The target is an archaeal ribbon-helix-helix protein CopG domain-containing protein.

Target sequence: MITISARIDKEIAEEIERIVKKKGVDRSAVIRELLKIGIQEFKLREALELVRERRITVWKAAEIAGLSYREMLEKFREHNVPFPITEEELARELEEISSE

Starting minibinder sequence: MTPNERKAAWARRERRRLNRIAGRLAEAYAAGSLPRPLWLRLALAHRAAFVRLEGFQRAIRDGRSTSSFSPRRHLRTLDDIERALDQ

Predicted structure:
């Protein structure tokens, strides 16, 4: 476990304190949970953009986002990412699966 | 072996079968050895089977019910794909 120091906006600090009071858990636990959620969201957004740009397969996107394949498909629907399945992309996914 | 350990072992074997079929489908694509509509149908059937098996494997790992997974449907799907590839 390591310590990281950062200055944060007053408004964010006030929201953190509101959550601490409402949930009755310590401040460090709240911060760790919020960072975990934020990192997960960041990875999801990166994966979605890479799929939109046709730079990675759906399987790779799920791995990056830390989601199952089925969960990743739902995220495409939720974020209006065109499901980018061409014959070439499907063949590329099959080749990746075959070498596992 | 417990029942869940038997299911997990079976799923690992079926995953290896899916991986072999994936290779055959990728080779058929590169060679142009199947009509385009047939290849696409088989590739999508393979993908659906892969997704279902992944869900089964996740349910086992997470200790959730596996009753929504049908081994018979899975085996029929893979048999149909292999039969088509053997033509």
């Amino acid at each position: 476990m390591i310590t990281i120091s950062a200055r944060i906006d007053k408004e964010i600090a006030e929201e953190i304190e509101r959550i601490v009071k409402k949930k009755g858990v310590d401040r460090s636990a709240v911060i760790r949970e919020l960072l975990k959620i934020g990192i997960q969201e960041f990875k999801l957004r990166e994966a979605l953009e890479l799929v939109r740009e046709r730079r990675i397969t759906v399987w790779k996107a799920a791995e990056i986002a830390g989601l199952s394949y089925r969960e990743m498909l739902e995220k495409f629907r939720e974020h209006n990412v065109p499901f980018p399945i061409t014959e070439e992309e499907l063949a590329r996914e099959l080749e990746e699966i075959s070498s596992e | 072996m417990t029942p869940n350990e038997r299911k997990a072992a079976w799923a690992r074997r079926e995953r290896r079968r899916l991986n072999r079929i994936a290779g055959r489908l990728a080779e058929a694509y590169a060679a142009g050895s199947l009509p385009r509509p047939l290849w696409l149908r088989l590739a999508l059937a393979h993908r659906a089977a892969f997704v279902r098996l992944e869900g089964f494997q996740r349910a086992i790992r997470d200790g959730r019910s596996t009753s929504s997974f049908s081994p018979r449907r899975h085996l029929r799907t893979l048999d149909d794909i292999e039969r088509a590839l053997d033509q």

All structures and effects on binding described here are a model's predictions, presumably reasonable but not measured.

## Variant 1: Y29F

Problem: Tyr29, in the binder's first helix, rests against the target's Glu87 and Ala91. What does removing its hydroxyl with Y29F do?

Solution: The variant ranks about the same, so the starting design remains the template, the best design so far. Phe29 keeps both contacts and also reaches target Glu88, suggesting that the hydroxyl is dispensable.

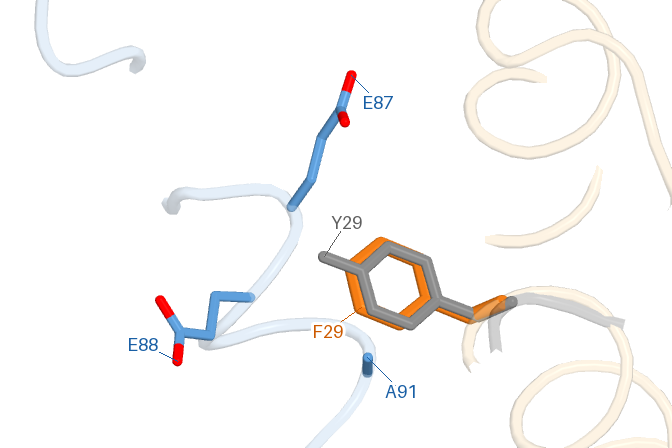
Y29F beside target Glu87, Glu88 and Ala91, with the old side chain gray (overlaid on the new pose), the new one orange and target residues blue. These views use one predicted model apiece and draw its polar contacts as dashes; the text follows the consensus of the predictions, so the two can differ.

## Variant 2: F50R

Problem: Phe50, in the binder's second helix, lies against target Trp59 and Ile97. How does the charged substitution F50R fare?

Solution: Predicted binding hardly changes, and the template keeps Phe50. Arg50 touches Ile97 but not Trp59, and the binder shifts, shedding some other contacts. These losses do not explain the level ranking.

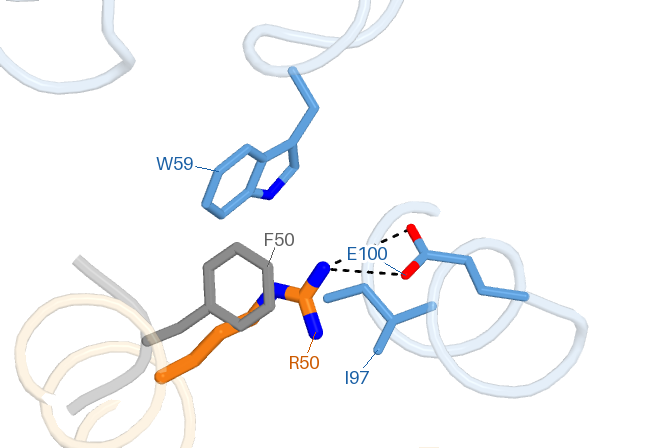
F50R with target Trp59, Ile97 and Glu100.

## Variant 3: N19D

Problem: Binder Asn19, in the first helix, touches target Ile97. What happens when N19D turns its amide into an acid?

Solution: The variant ranks lower and is dropped. It has no reliable predicted placement; one possible cause is repulsion from the target's nearby Glu100.

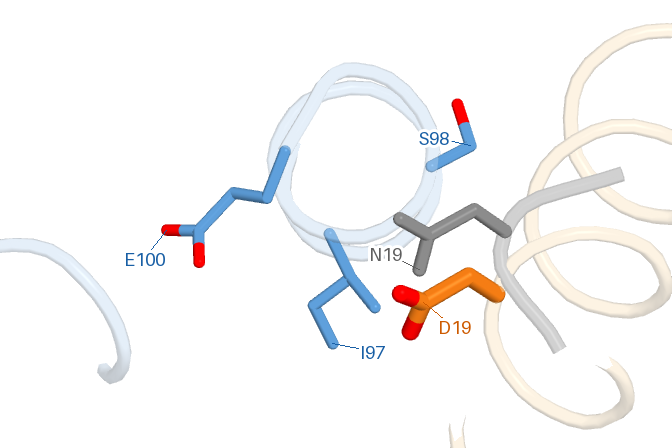
N19D near target Ile97, Ser98 and Glu100.

## Variant 4: W39Y

Problem: Trp39, in the binder's second helix, covers target Glu87, Leu90, Ala91 and Leu94. How does a smaller aromatic, W39Y, compare?

Solution: It is predicted to bind more weakly, so Trp39 stays. The modelled complex becomes uncertain, perhaps because tyrosine cannot span this largely nonpolar stretch of target helix.

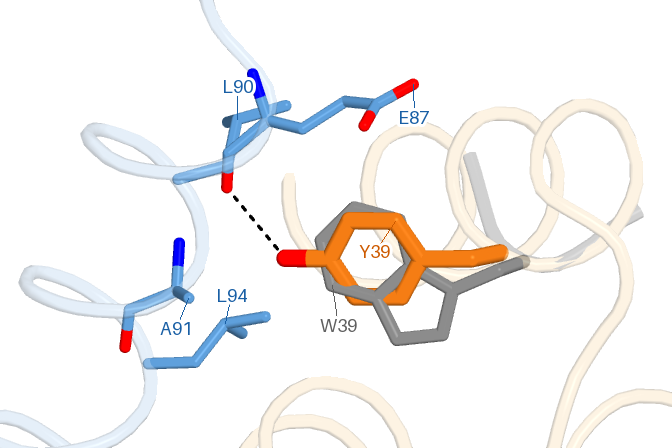
W39Y with target Glu87, Leu90, Ala91 and Leu94.

## Variant 5: A43N

Problem: One turn along, binder Ala43 sits against target Leu90. What is the effect of A43N?

Solution: The variant scores below the template and is set aside. No dependable arrangement emerges, but a larger, polar amide plausibly fits poorly where a methyl group meets leucine.

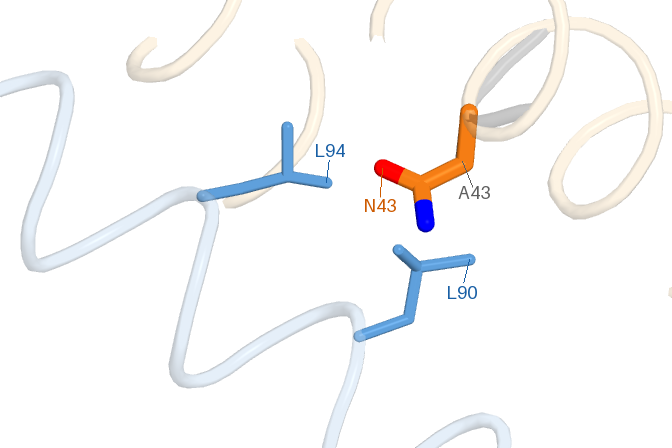
A43N overlaid on the template's pose, with target Leu90 and Leu94.

## Variant 6: R47G

Problem: Arg47, in the binder's second helix, hydrogen-bonds to target Tyr69, forms a salt bridge with Glu93, and touches Phe83 and Ile85. What follows from R47G?

Solution: The substitution is predicted to impair binding, and Arg47 is retained. The binder's position becomes uncertain. Glycine removes the side chain behind those interactions and may also loosen the helix.

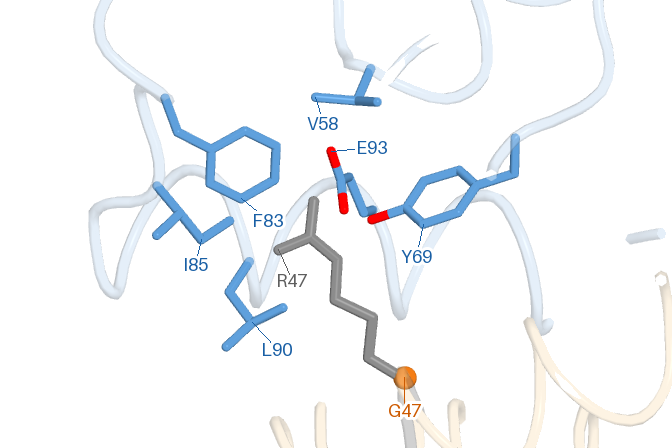
R47G overlaid on the template's pose, with target residues including Tyr69, Phe83, Ile85 and Glu93.

## Variant 7: Y29R

Problem: Binder Tyr29 contacts target Glu87 and Ala91. How does a positive charge here, Y29R, affect the ranking?

Solution: It stays roughly level, leaving the template unchanged. Arg29 forms a salt bridge with Glu87 and still touches Ala91. Losses elsewhere, including binder Arg47's hydrogen bond to target Tyr69, may offset the gain.

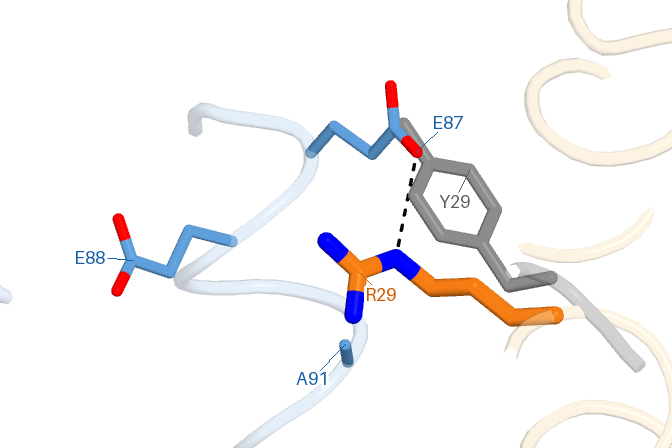
Y29R with target Glu87, Glu88 and Ala91.

## Variant 8: R58D

Problem: Arg58, late in the binder's second helix, leans on target Ser68. What does reversing its charge with R58D do?

Solution: The variant ranks far higher and becomes the template. Asp58 forms a salt bridge with target Arg70, whose backbone gains a hydrogen bond from binder Glu54. Matching Arg70's charge probably outweighs both the proximity of target Glu71 and the lost contacts, among them binder Arg15's salt bridge with target Glu100.

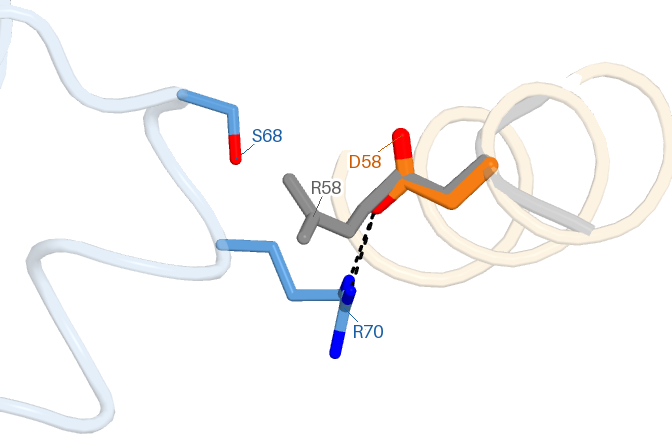
R58D with target Ser68 and Arg70, the old binder overlaid on the new pose.

## Variant 9: R36N

Problem: Arg36, early in the binder's second helix, forms a salt bridge with target Glu87. How does the neutral substitution R36N compare?

Solution: The two designs rank about equally, and the template keeps Arg36. Asn36 only grazes Glu87, so the salt bridge seems to contribute little.

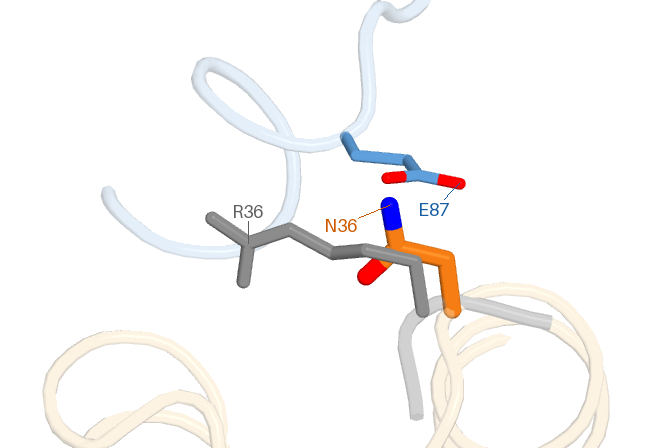
R36N beside target Glu87.

## Variant 10: N19F

Problem: In the current template, binder Asn19 only brushes target Ile97, Ser98 and Glu100. What happens with N19F?

Solution: This variant is predicted to bind more tightly and is carried forward. Phe19 lies against target Trp59, Ile97 and Glu100, its ring probably covering a nonpolar patch that asparagine leaves open.

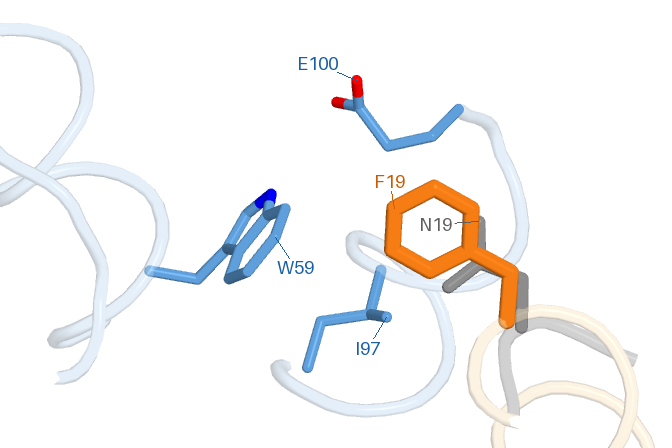
N19F with target Trp59, Ile97 and Glu100.

## Variant 11: F19Q

Problem: Binder Phe19 now meets target Trp59, Ile97 and Glu100. How does a flexible amide, F19Q, fare there?

Solution: It ranks worse, so Phe19 stays. Gln19 retains only the Ile97 contact, which supports the idea that the ring's reach to Trp59 matters.

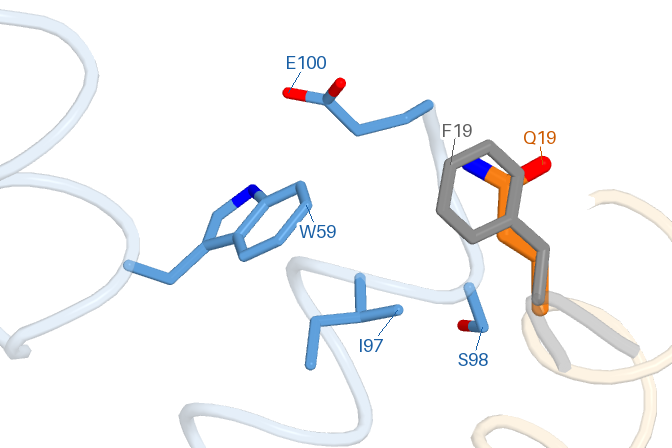
F19Q with target Trp59, Ile97, Ser98 and Glu100.

## Variant 12: L40H

Problem: Leu40, in the binder's second helix, makes only glancing contact with target Glu87 and Leu90. What does L40H change?

Solution: The variant scores above the template and replaces it. His40 hydrogen-bonds to the backbone of target Ile85 and rests against Glu87. Binder Arg47 gains a hydrogen bond to the backbone of target Pro84, and binder Leu44 regains contact with target Leu90. Securing the backbone of this target loop is the likely benefit.

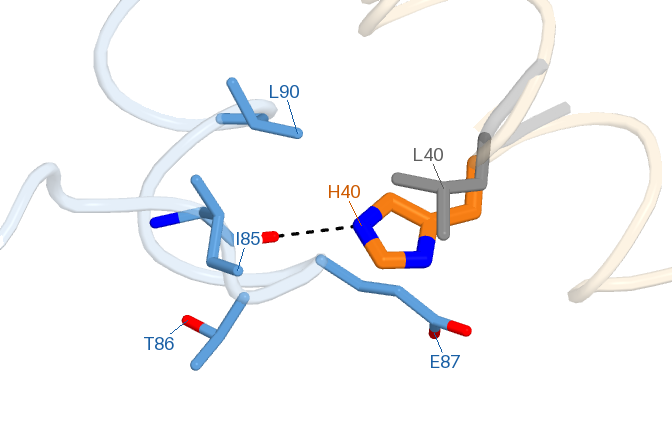
L40H with target Ile85, Thr86, Glu87 and Leu90.

## Variant 13: W39K

Problem: Binder Trp39 still spans target Glu87, Leu90, Ala91 and Leu94. What comes of placing a positive charge there with W39K?

Solution: Predicted binding weakens, and the template is unchanged. Lys39 finds no stable partner, and binder His46 loses touch with Leu94. As with tyrosine, the broad tryptophan surface appears hard to replace.

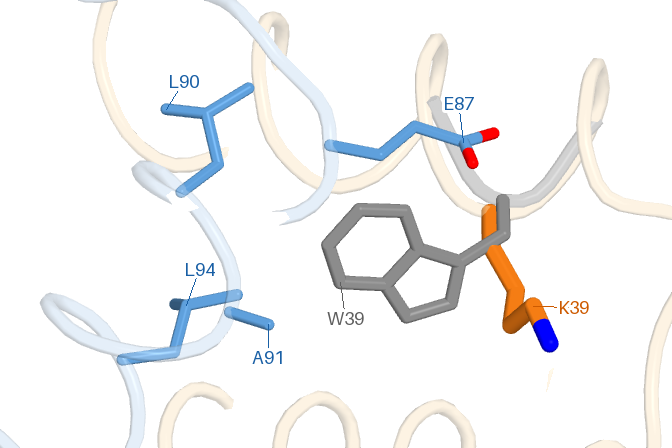
W39K with target Glu87, Leu90, Ala91 and Leu94.

## Variant 14: L44P

Problem: Leu44, within the binder's second helix, touches target Leu90. Where does L44P rank?

Solution: It falls far below the template and is discarded. The complex cannot be modelled with confidence. Proline lacks the backbone amide hydrogen that a helix uses, so it probably distorts the segment carrying much of the interface.

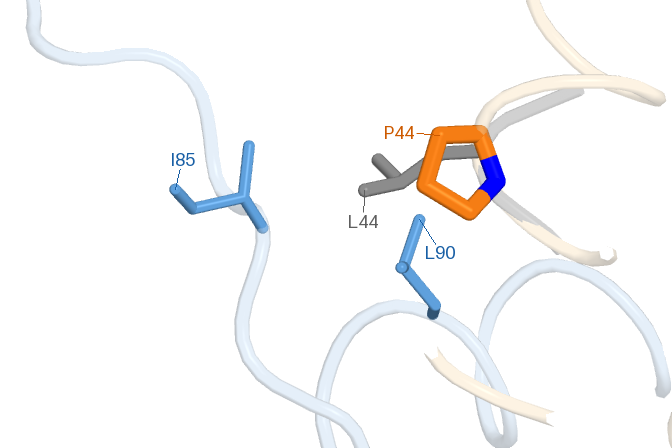
L44P overlaid on the template's pose, with target Ile85 and Leu90.

## Variant 15: H40N

Problem: Binder His40 hydrogen-bonds to the backbone of target Ile85 and touches Glu87. How does another hydrogen-bond donor, H40N, compare?

Solution: The variant ranks lower, so His40 remains. Asn40 merely skims target Glu87 and Leu90. The Ile85 bond disappears, as does binder Arg47's bond to target Pro84; asparagine may be too short to reach the loop.

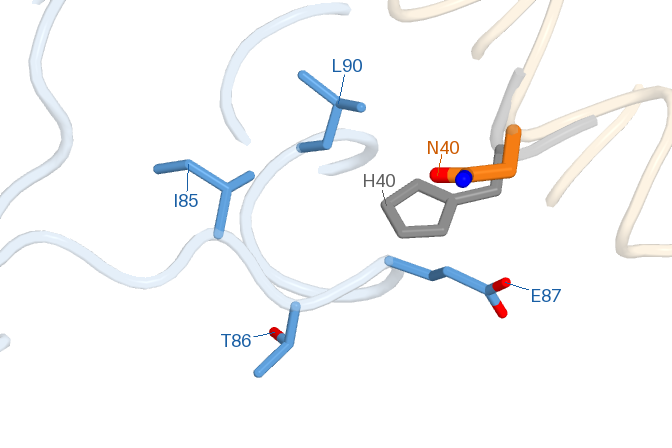
H40N with target Ile85, Thr86, Glu87 and Leu90.

## Variant 16: F19T

Problem: Binder Phe19 rests on target Trp59, Ile97 and Glu100. What does a small, branched side chain, F19T, do?

Solution: It is predicted to impair binding and is not kept. Thr19 touches only target Ser98, and the binder's hydrogen bonds to the backbone of target Pro84 and Ile85 vanish. Again, a polar residue seems unable to stand in for the ring.

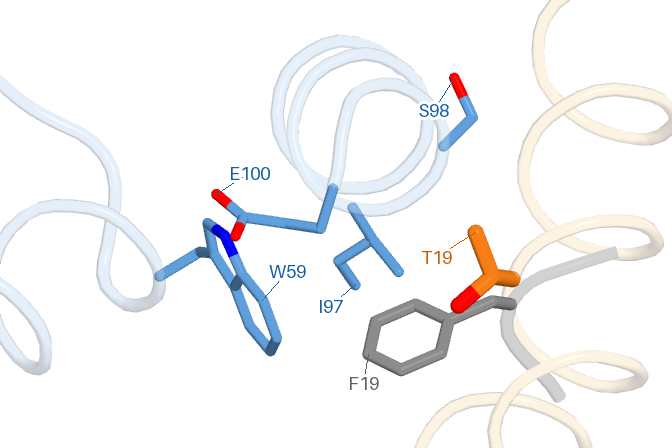
F19T with target Trp59, Ile97, Ser98 and Glu100.

## Variant 17: H46I

Problem: His46, in the binder's second helix, lies against target Leu94. How does the more hydrophobic H46I fare?

Solution: It scores below the template, which keeps His46. Ile46 scarcely reaches Leu94, suggesting that shape matters more here than hydrophobicity alone.

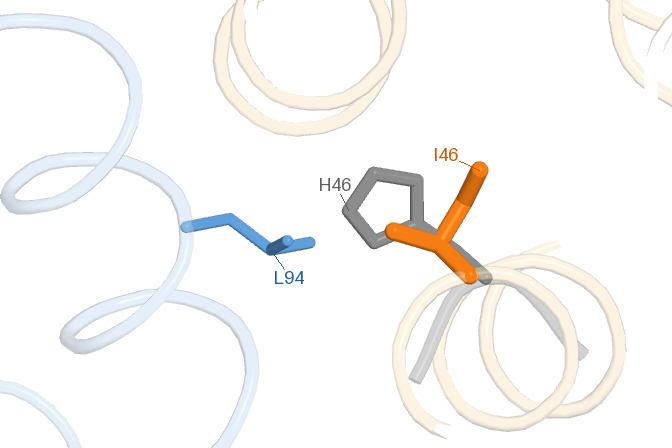
H46I beside target Leu94.

## Variant 18: Y29D

Problem: Binder Tyr29 still contacts target Glu87 and Ala91. What is the effect of a negative charge, Y29D?

Solution: The variant ranks far worse, and Tyr29 stays. No trustworthy placement is found. Phenylalanine and arginine are tolerated in the starting design, so the likely trouble is a short acid that covers Ala91 poorly and repels Glu87.

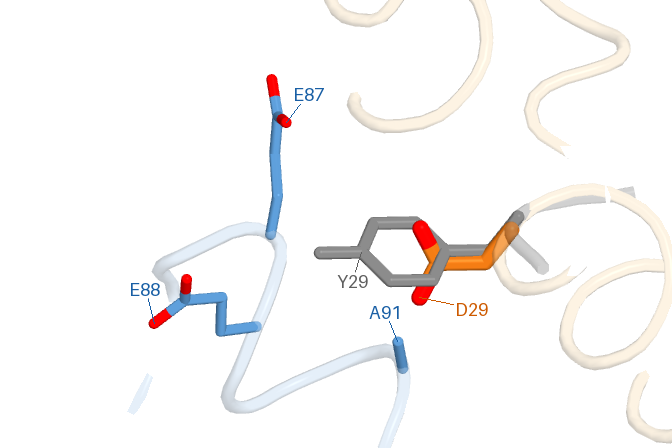
Y29D overlaid on the template's pose, with target Glu87, Glu88 and Ala91.

## The final design

The best design combines R58D+N19F+L40H. It ranks far above the start, and its interface is predicted with confidence.

Final sequence: MTPNERKAAWARRERRRLFRIAGRLAEAYAAGSLPRPLWHRLALAHRAAFVRLEGFQDAIRDGRSTSSFSPRRHLRTLDDIERALDQ

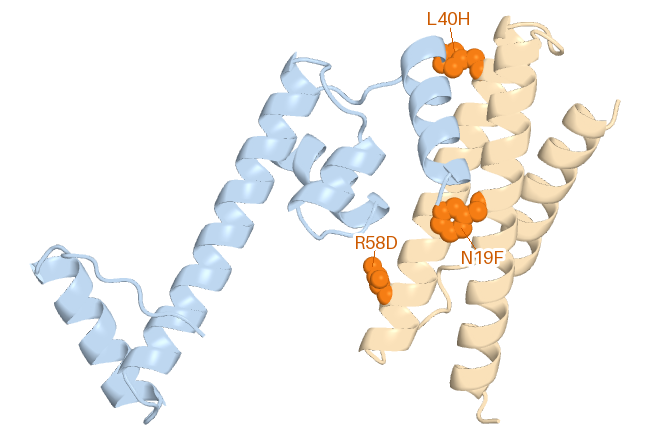
The final complex, with the target pale blue, the binder pale orange and the side chains from R58D+N19F+L40H as orange spheres.

## What this target wants

The predictions favor close coverage of the target's nonpolar surface. Binder position 39 prefers tryptophan across target Leu90, Ala91 and Leu94, supported by the binder's small Ala43, helix-compatible Leu44 and flat His46. At binder position 19, phenylalanine against target Trp59 and Ile97 is preferred to the polar residues tried.

They also favor well-placed polar groups: binder His40 and Arg47 reaching the backbone of the target's Pro84–Ile85 loop, Arg47 also engaging target Tyr69 and Glu93, and an acid at binder position 58 facing target Arg70. Binder positions 36 and 50 tolerate the substitutions tried, while position 29 accepts an aromatic ring or arginine.

In the binder, the predictions argue against aspartate at 19 or 29, near the target's glutamates; smaller replacements for Phe19, Trp39, His40 or Arg47; asparagine at 43 or isoleucine at 46; and proline within the second helix.